# Side-chain swaps in a nanobody modelled against CheX

A glutamate on a helix of the Kineosporia chemotaxis protein CheX is the hub of this site, touched by both CDR1 and CDR2 of a 113-residue nanobody. All structures and binding effects described here come from computation, not from measurement.

Target: MIDPAELAAAQPDLEMLLVEMIASVLGEQAEPTGERLPPAVGLAVSRLVIQDANDGSFLGIEVRAEGTLITTLAATLLGVAEPAPDDMLDVIAELGNIAGGNVKSLLCHNGQLSLPSAQLVFEQSGEAPDAIRAAAGLLGNVMELVVMPLPAADPQTRWPSGSAQHEAEVSSL

Starting binder: EVQLVESGGGVVQPGGSLRLSCVASRIIVSDNVMAWYRQTPGNQRDWLATILFTGRTSYADSVKGRFTVSRDNAKNTVYLQMNSLRPEDTALYYCRDVFNNYWGQGTLVTVSS

The two are predicted to dock like this:
Amino acid sequence: MIDPAELAAAQPDLEMLLVEMIASVLGEQAEPTGERLPPAVGLAVSRLVIQDANDGSFLGIEVRAEGTLITTLAATLLGVAEPAPDDMLDVIAELGNIAGGNVKSLLCHNGQLSLPSAQLVFEQSGEAPDAIRAAAGLLGNVMELVVMPLPAADPQTRWPSGSAQHEAEVSSL
Amino acid sequence: EVQLVESGGGVVQPGGSLRLSCVASRIIVSDNVMAWYRQTPGNQRDWLATILFTGRTSYADSVKGRFTVSRDNAKNTVYLQMNSLRPEDTALYYCRDVFNNYWGQGTLVTVSS
């Protein structure tokens, strides 16, 4: 089980992870930001869980990217001028997988990491009060990483939900 | 530390084919985004192809239809199959682990008549 103090102490590492993920694709220096994603903004979202091998509890991981940012990332990473929704879904799933692997290494290296889900939504999800949030931005466009403890019995019941416009499971890829 | 080792470069006539290999150590290629780039003297590295952890591939317009990226997960290797080679394909070719930002040393491809 993740100690809340250990989770909170990881927040700066999660900020730098986001900065590095953006920079690896775009070549430009993103910066940590305190800005929150606006309400009612189009987002690409990826979710993963890590199951703790000792007690079966879950650590939830969510990567959120503003529509402009995910479009730019997808255009660059995939070499497409006008990314389609499936391009955005594929790229947010890749970002989720990278973020999930890094969170596992930082916080739960013996845990089992799930495959990432991916969806496009119009509104922000809620989150548990014990969640840790990191954000980085480039040219006013924000990416967030949220890490939260989930109940051992049913991780989906605590997972924040939003309105999905388009959803695909990574396992079909 | 991560190492990416390219091989398979050489001299080939126009219209010929080469297959480049990138053998990775200390990472699993199927868990990462892998890409191929090339560089001519005095220029920046040009992106050519990407393979996502899901297996989806994408290509620069200049090589689409002629180059194919693939991987062999059992050998932890990424490939670039290059067909219908042209003199303008002459370059140093690099493999990259995109999100860990590791580059190989490069392998030289020369296309000349």

Numbering is sequential along each chain, not by an antibody scheme. The glutamate is target Glu94, which lies against binder Val33, Leu52 and Phe53. Nearby, binder Arg56 forms salt bridges with target Asp87 and Asp90, while binder Trp47 and Ser58 rest on target Leu78. CDR3 meets a largely hydrophobic patch around target Val25. Every swap is made in the binder, on the best design so far.

## 1. F99Y

Phe99 in CDR3 packs against target Met21, Ser24, Val25, Leu77, Leu95 and Ile98. Predicted affinity after F99Y is greatly reduced. The mutant has no reliable bound position. Tyrosine adds only a hydroxyl, which is probably hard to accommodate among these mostly nonpolar side chains.

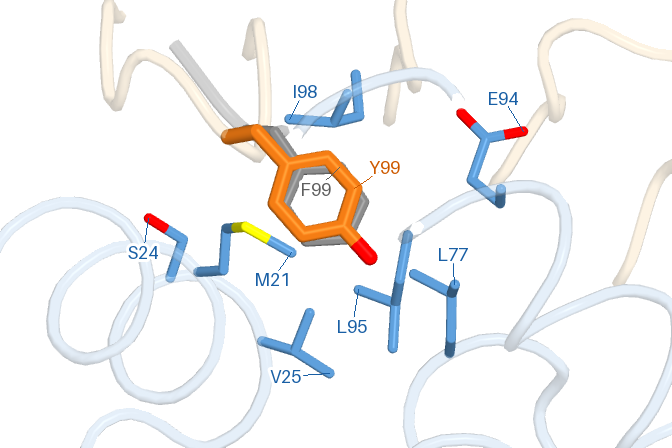
F99Y near target Met21, Val25, Leu77, Leu95 and Ile98, with the old side chain gray, the new one orange and target residues blue. Dashes in these pictures mark polar contacts in a single prediction; the text follows the consensus of the predictions, so the two can differ.

## 2. T57I

Thr57 in CDR2 makes no persistent contact with the target. With T57I, the best design so far is outperformed in predicted binding. Ile57 also stays clear of the target, but binder Thr50 now packs against target Leu77. The benefit may be indirect, through a small adjustment of CDR2. T57I is carried forward.

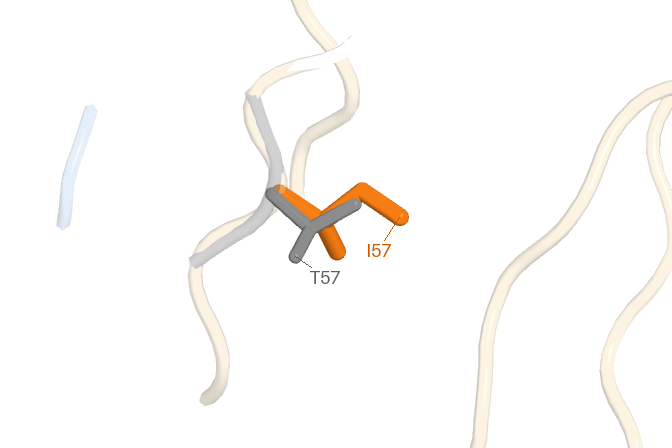
T57I, with no target residue close enough to draw.

## 3. I28D

Ile28 in CDR1 likewise lacks a stable target contact. Once I28D is made, the modelled interaction is strengthened. Asp28 forms no lasting contact either, so the interface does not explain the gain. I28D is kept alongside T57I.

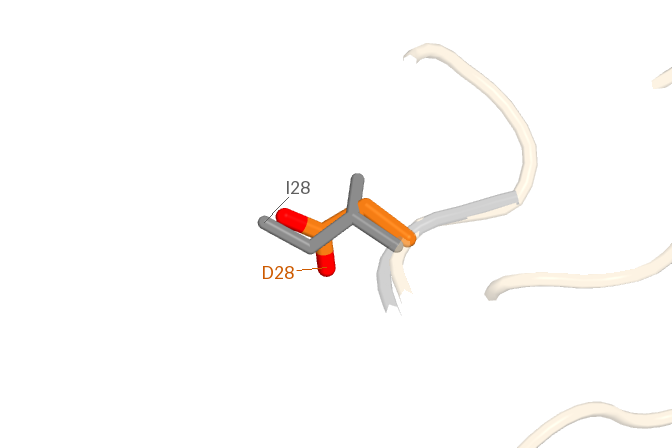
I28D, with no target residue within drawing range.

## 4. L52K

Leu52 in CDR2 lies against target Leu78 and Glu94. Computed binding after L52K is far worse than that of the best design so far. No dependable arrangement of the complex emerges. Although lysine could in principle pair with the nearby acids, it probably cannot replace the fit of a branched, nonpolar side chain against Leu78.

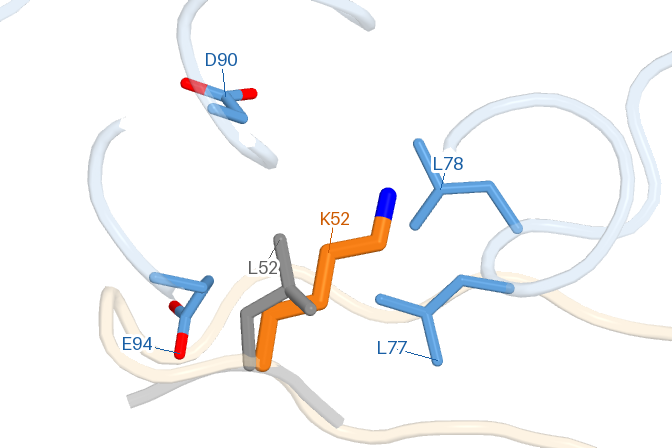
L52K laid onto the earlier design's pose, beside target Leu77, Leu78, Asp90 and Glu94.

## 5. V98L

Val98 in CDR3 only grazes target Ser24, Val25 and Leu77. Expected affinity after V98L falls sharply. Leu98 packs on Ser24 and forms a backbone hydrogen bond to it, and binder Leu52, Arg56 and Phe99 gain packing. However, binder Thr50 and Phe99 lose their packing on target Leu77, as does Val33 on target Glu94. The larger side chain appears to shift the binder out of its original fit.

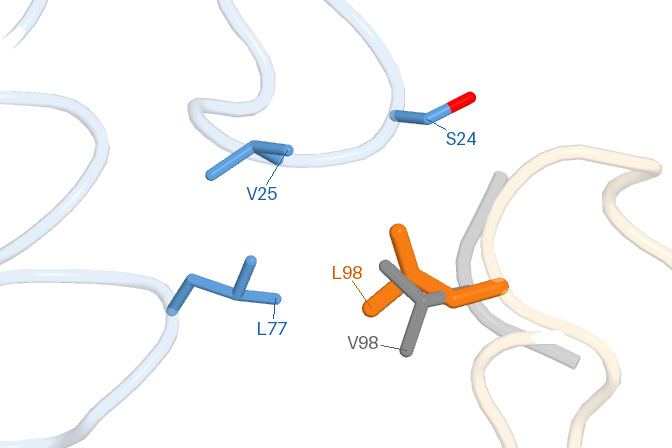
V98L beside target Ser24, Val25 and Leu77.

## 6. T54F

Thr54 in CDR2 just brushes target Glu94. With T54F, the best design so far is roughly matched in predicted binding. Phe54 packs on target Ala93, Glu94, Pro116 and His166 and makes a backbone hydrogen bond to Glu94. This extra contact brings no clear benefit, perhaps because it lies at the rim of the site. Thr54 stays.

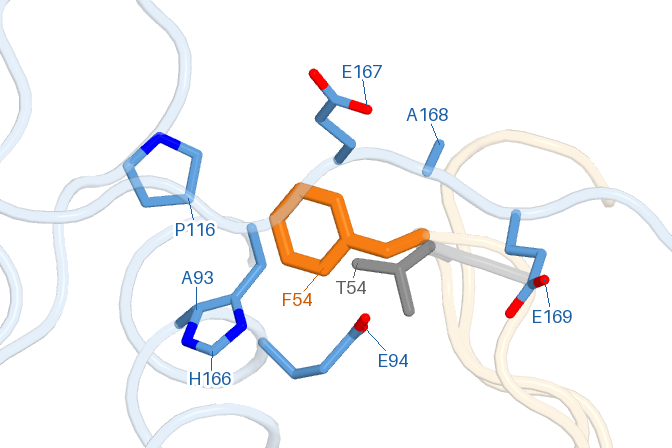
T54F near target Ala93, Glu94, Pro116 and His166.

## 7. R96Y

Arg96 in CDR3 donates a hydrogen bond to the backbone of target Ser24. Once R96Y is made, the modelled interaction is severely undermined. The mutant finds no convincing placement on the target. A rigid phenol ring probably cannot reproduce the reach and geometry with which arginine meets that backbone.

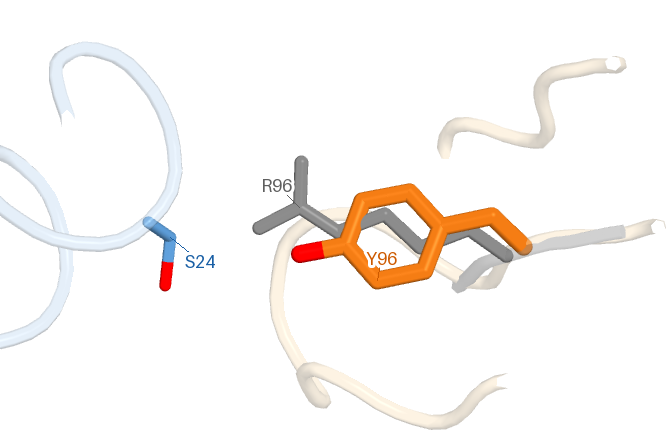
R96Y beside target Ser24.

## 8. D31Q

Asp31 in CDR1 forms a backbone hydrogen bond to target Asn97. Computed binding after D31Q is on par with that of the best design so far. Gln31 keeps the bond, and binder Arg56 gains packing on target Leu78. A bond made through the main chain plausibly depends little on the side chain. The swap is not adopted.

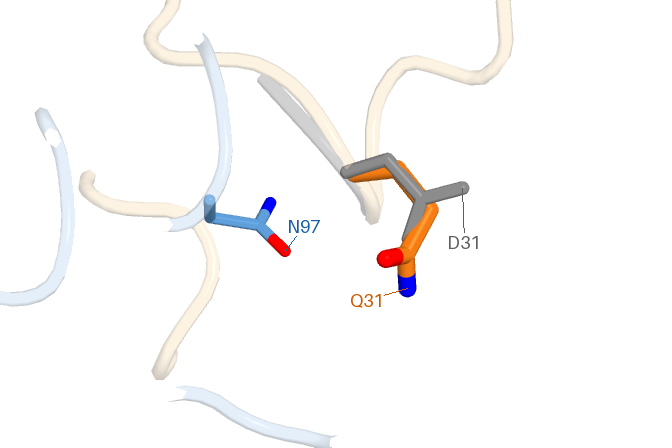
D31Q beside target Asn97.

## 9. L52I

This mutant replaces Leu52, which packs on target Leu78 and Glu94, with its isomer. Predicted affinity after L52I is much lower. Ile52 still touches Glu94 but exchanges Leu78 for target Asp90. Branching closer to the backbone apparently trades a hydrophobic partner for a charged one, suggesting that shape matters here as well as hydrophobicity.

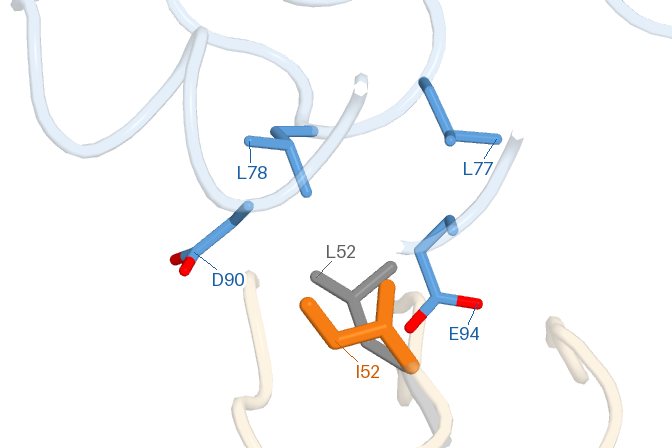
L52I among target Leu77, Leu78, Asp90 and Glu94.

## 10. F99Y

The tyrosine swap recurs, now in the T57I+I28D background, where Phe99 contacts target Met21, Val25, Leu77, Leu95 and Ile98. With F99Y, the best design so far remains by far the better predicted binder. This time a bound position is obtained: Tyr99 makes a backbone hydrogen bond to target Ser24 and keeps most of the packing, but loses Leu77. The hydroxyl again seems ill suited to this nonpolar pocket.

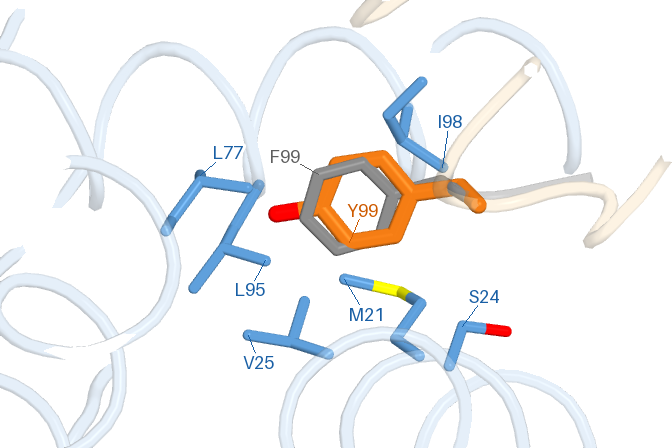
F99Y among target Met21, Ser24, Val25, Leu77, Leu95 and Ile98.

## 11. T50K

Thr50 in CDR2 packs on target Leu77 and hydrogen-bonds to its backbone. Once T50K is made, the modelled interaction is greatly weakened. The complex can no longer be placed with confidence. Threonine offers a hydroxyl and a methyl at short range, whereas lysine is probably too long, and its charge costly to bury.

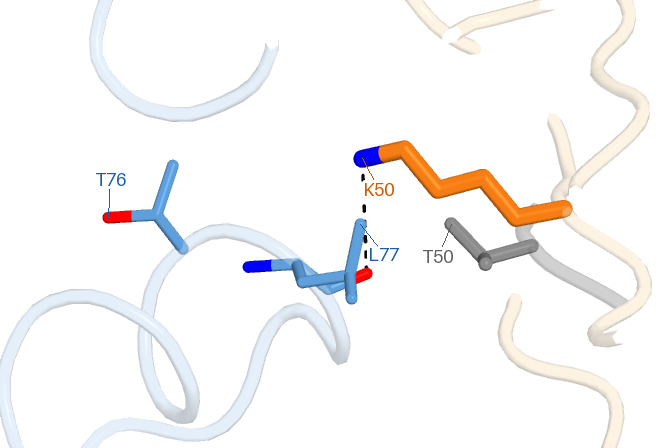
T50K beside target Thr76 and Leu77.

## 12. V98I

Val98, in marginal contact with target Ser24, Val25 and Leu77, is lengthened by one carbon. Computed binding after V98I is worse than that of the best design so far. Ile98 packs on Ser24 and Leu77. The loss is smaller than with leucine, perhaps because isoleucine keeps valine's branching, but both mutants suggest there is little spare room.

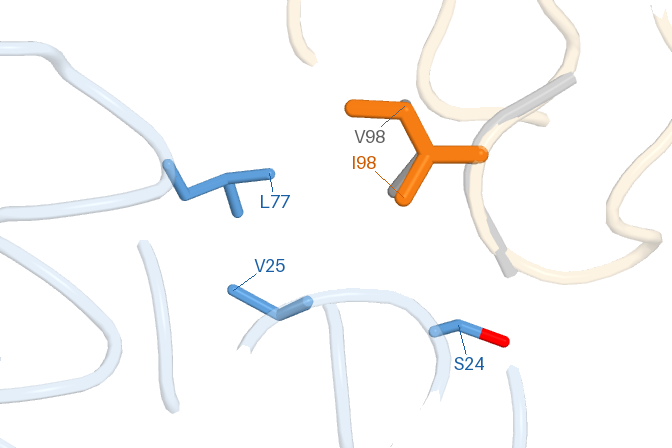
V98I beside target Ser24, Val25 and Leu77.

## 13. N101Q

Asn101 in CDR3 sits at the edge of contact with target Ser24. Expected affinity after N101Q is essentially unchanged. The longer Gln101 packs on Ser24 and hydrogen-bonds to it, and binder Phe99 also gains contact with that serine. The new bond may simply replace one to water. Asn101 is retained.

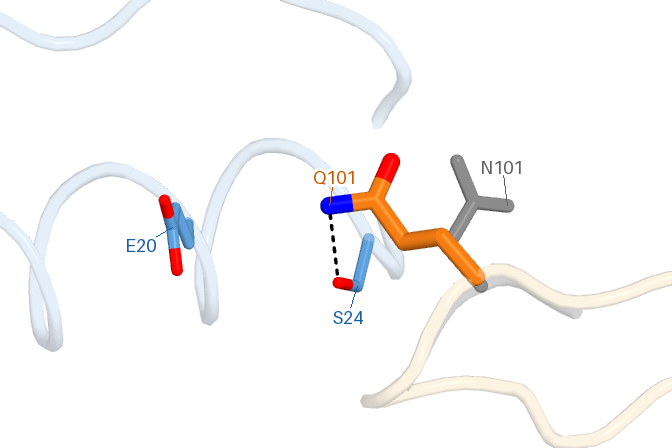
N101Q near target Glu20 and Ser24.

## 14. L52Y

An aromatic ring takes the place of Leu52, the neighbor of target Leu78 and Glu94. With L52Y, the best design so far stays well ahead in predicted binding. The mutant yields no trustworthy complex. Tyrosine is probably too bulky, and together with the lysine and isoleucine mutants it points to a space closely fitted to leucine.

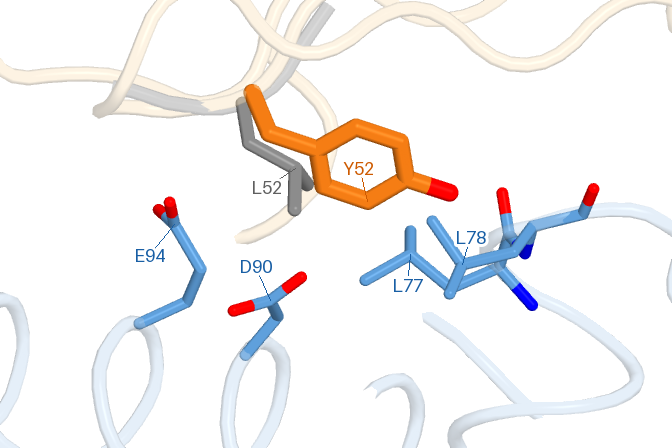
L52Y laid onto the earlier design's pose, beside target Leu77, Leu78, Asp90 and Glu94.

## 15. F53N

Phe53 in CDR2 packs on target Glu94, Asn97 and Pro116 and forms a backbone hydrogen bond to Glu94. Once F53N is made, the modelled interaction is weakened. Asn53 keeps the hydrogen bond but none of the packing, and binder Asp31 loses its bond to target Asn97. The ring likely supplies a broad surface that a small amide cannot.

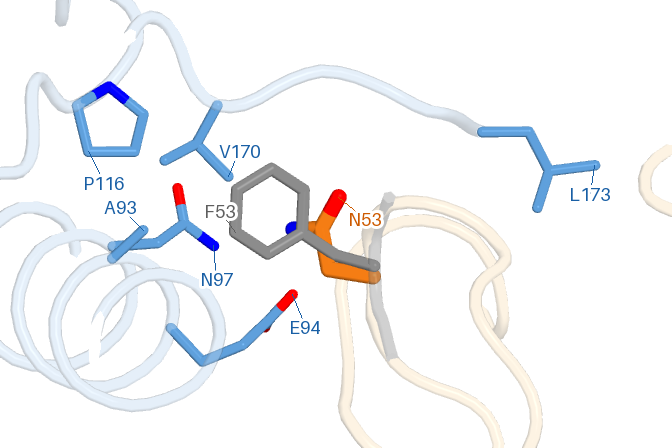
F53N near target Ala93, Glu94, Asn97 and Pro116.

## 16. R96Q

Arg96, which bonds to the backbone of target Ser24, becomes a shorter, neutral hydrogen-bond donor. Computed binding after R96Q is much worse than that of the best design so far. Gln96 holds no stable target contact. Taken with the tyrosine mutant, this suggests a need for arginine's reach, its charge, or both.

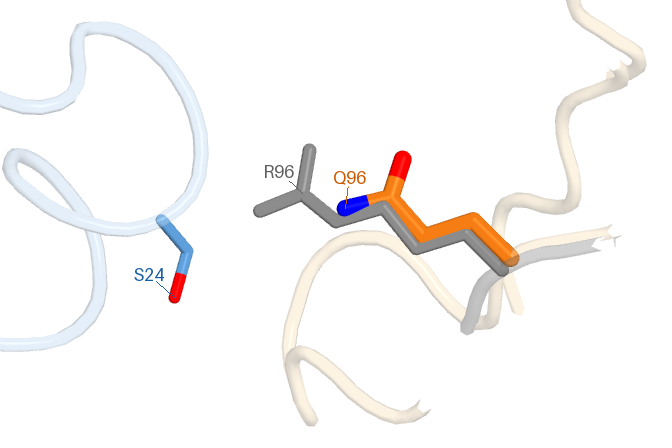
R96Q beside target Ser24.

## 17. F99S

Serine replaces the Phe99 ring that sits among target Met21, Val25, Leu77, Leu95 and Ile98. Predicted affinity after F99S drops steeply. Ser99 reaches only Ile98, presumably leaving the pocket largely empty. Both the size and the nonpolar character of phenylalanine appear to matter.

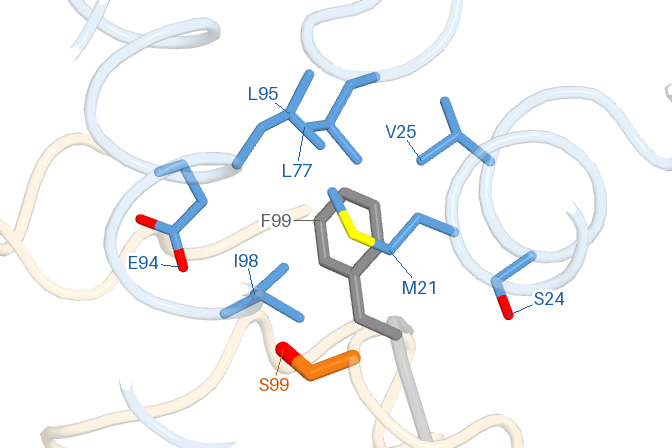
F99S near target Met21, Val25, Leu77, Leu95 and Ile98.

## 18. T54A

Thr54, in slight contact with target Glu94, is trimmed to alanine. With T54A, the best design so far is about equalled in predicted binding. Ala54 makes a backbone hydrogen bond to Glu94, binder Leu52 and Arg56 gain packing on target Leu77 and Leu78 respectively, and binder Asp31 loses its bond to target Asn97. As neither a large nor a small replacement matters much, this side chain seems to contribute little. The swap is not kept.

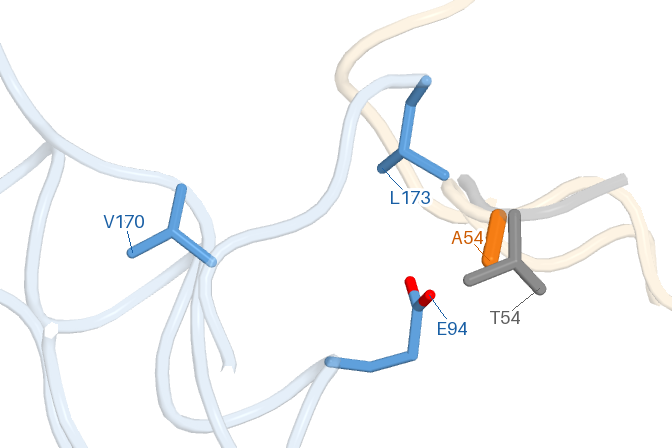
T54A near target Glu94, Val170 and Leu173.

## The best design and what the site favors

The best design overall is T57I+I28D. It is predicted to bind better than the starting nanobody, with moderate confidence in the modelled interface.

Final binder: EVQLVESGGGVVQPGGSLRLSCVASRIDVSDNVMAWYRQTPGNQRDWLATILFTGRISYADSVKGRFTVSRDNAKNTVYLQMNSLRPEDTALYYCRDVFNNYWGQGTLVTVSS

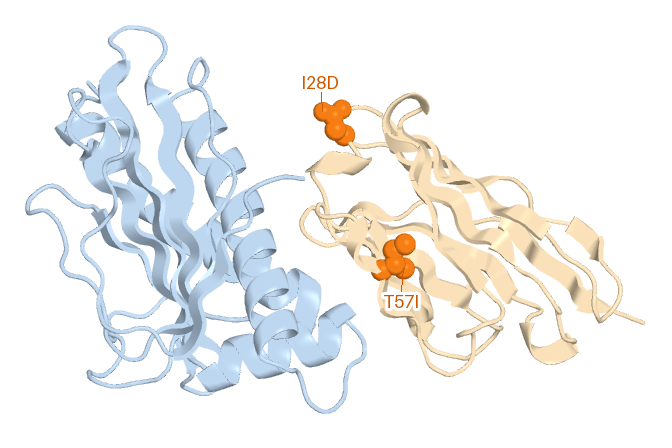
The final complex, with the target pale blue, the binder pale orange and the side chains changed by T57I+I28D as orange spheres.

The predictions favor keeping the core of the binder's interface intact. Position 99 calls for phenylalanine in the pocket of target Met21, Val25, Leu77, Leu95 and Ile98. Position 52 calls for leucine against target Leu78 and Glu94, and position 53 for a ring over target Glu94, Asn97 and Pro116. Arg96 and the compact Thr50 are preferred for bonding to the backbone of target Ser24 and Leu77, respectively. Binder Val33, Trp47, Ser58 and the salt-bridging Arg56 also line the interface, but their importance is untested.

The predictions disfavor polar groups at 99, lysine at 50, a different shape at 52, loss of arginine at 96 and extra bulk at 98. Positions 31, 54 and 101 tolerate the swaps tried, yet added contacts there bring no clear reward. The computed gains come instead from Ile57 and Asp28, neither of which makes steady contact with the target.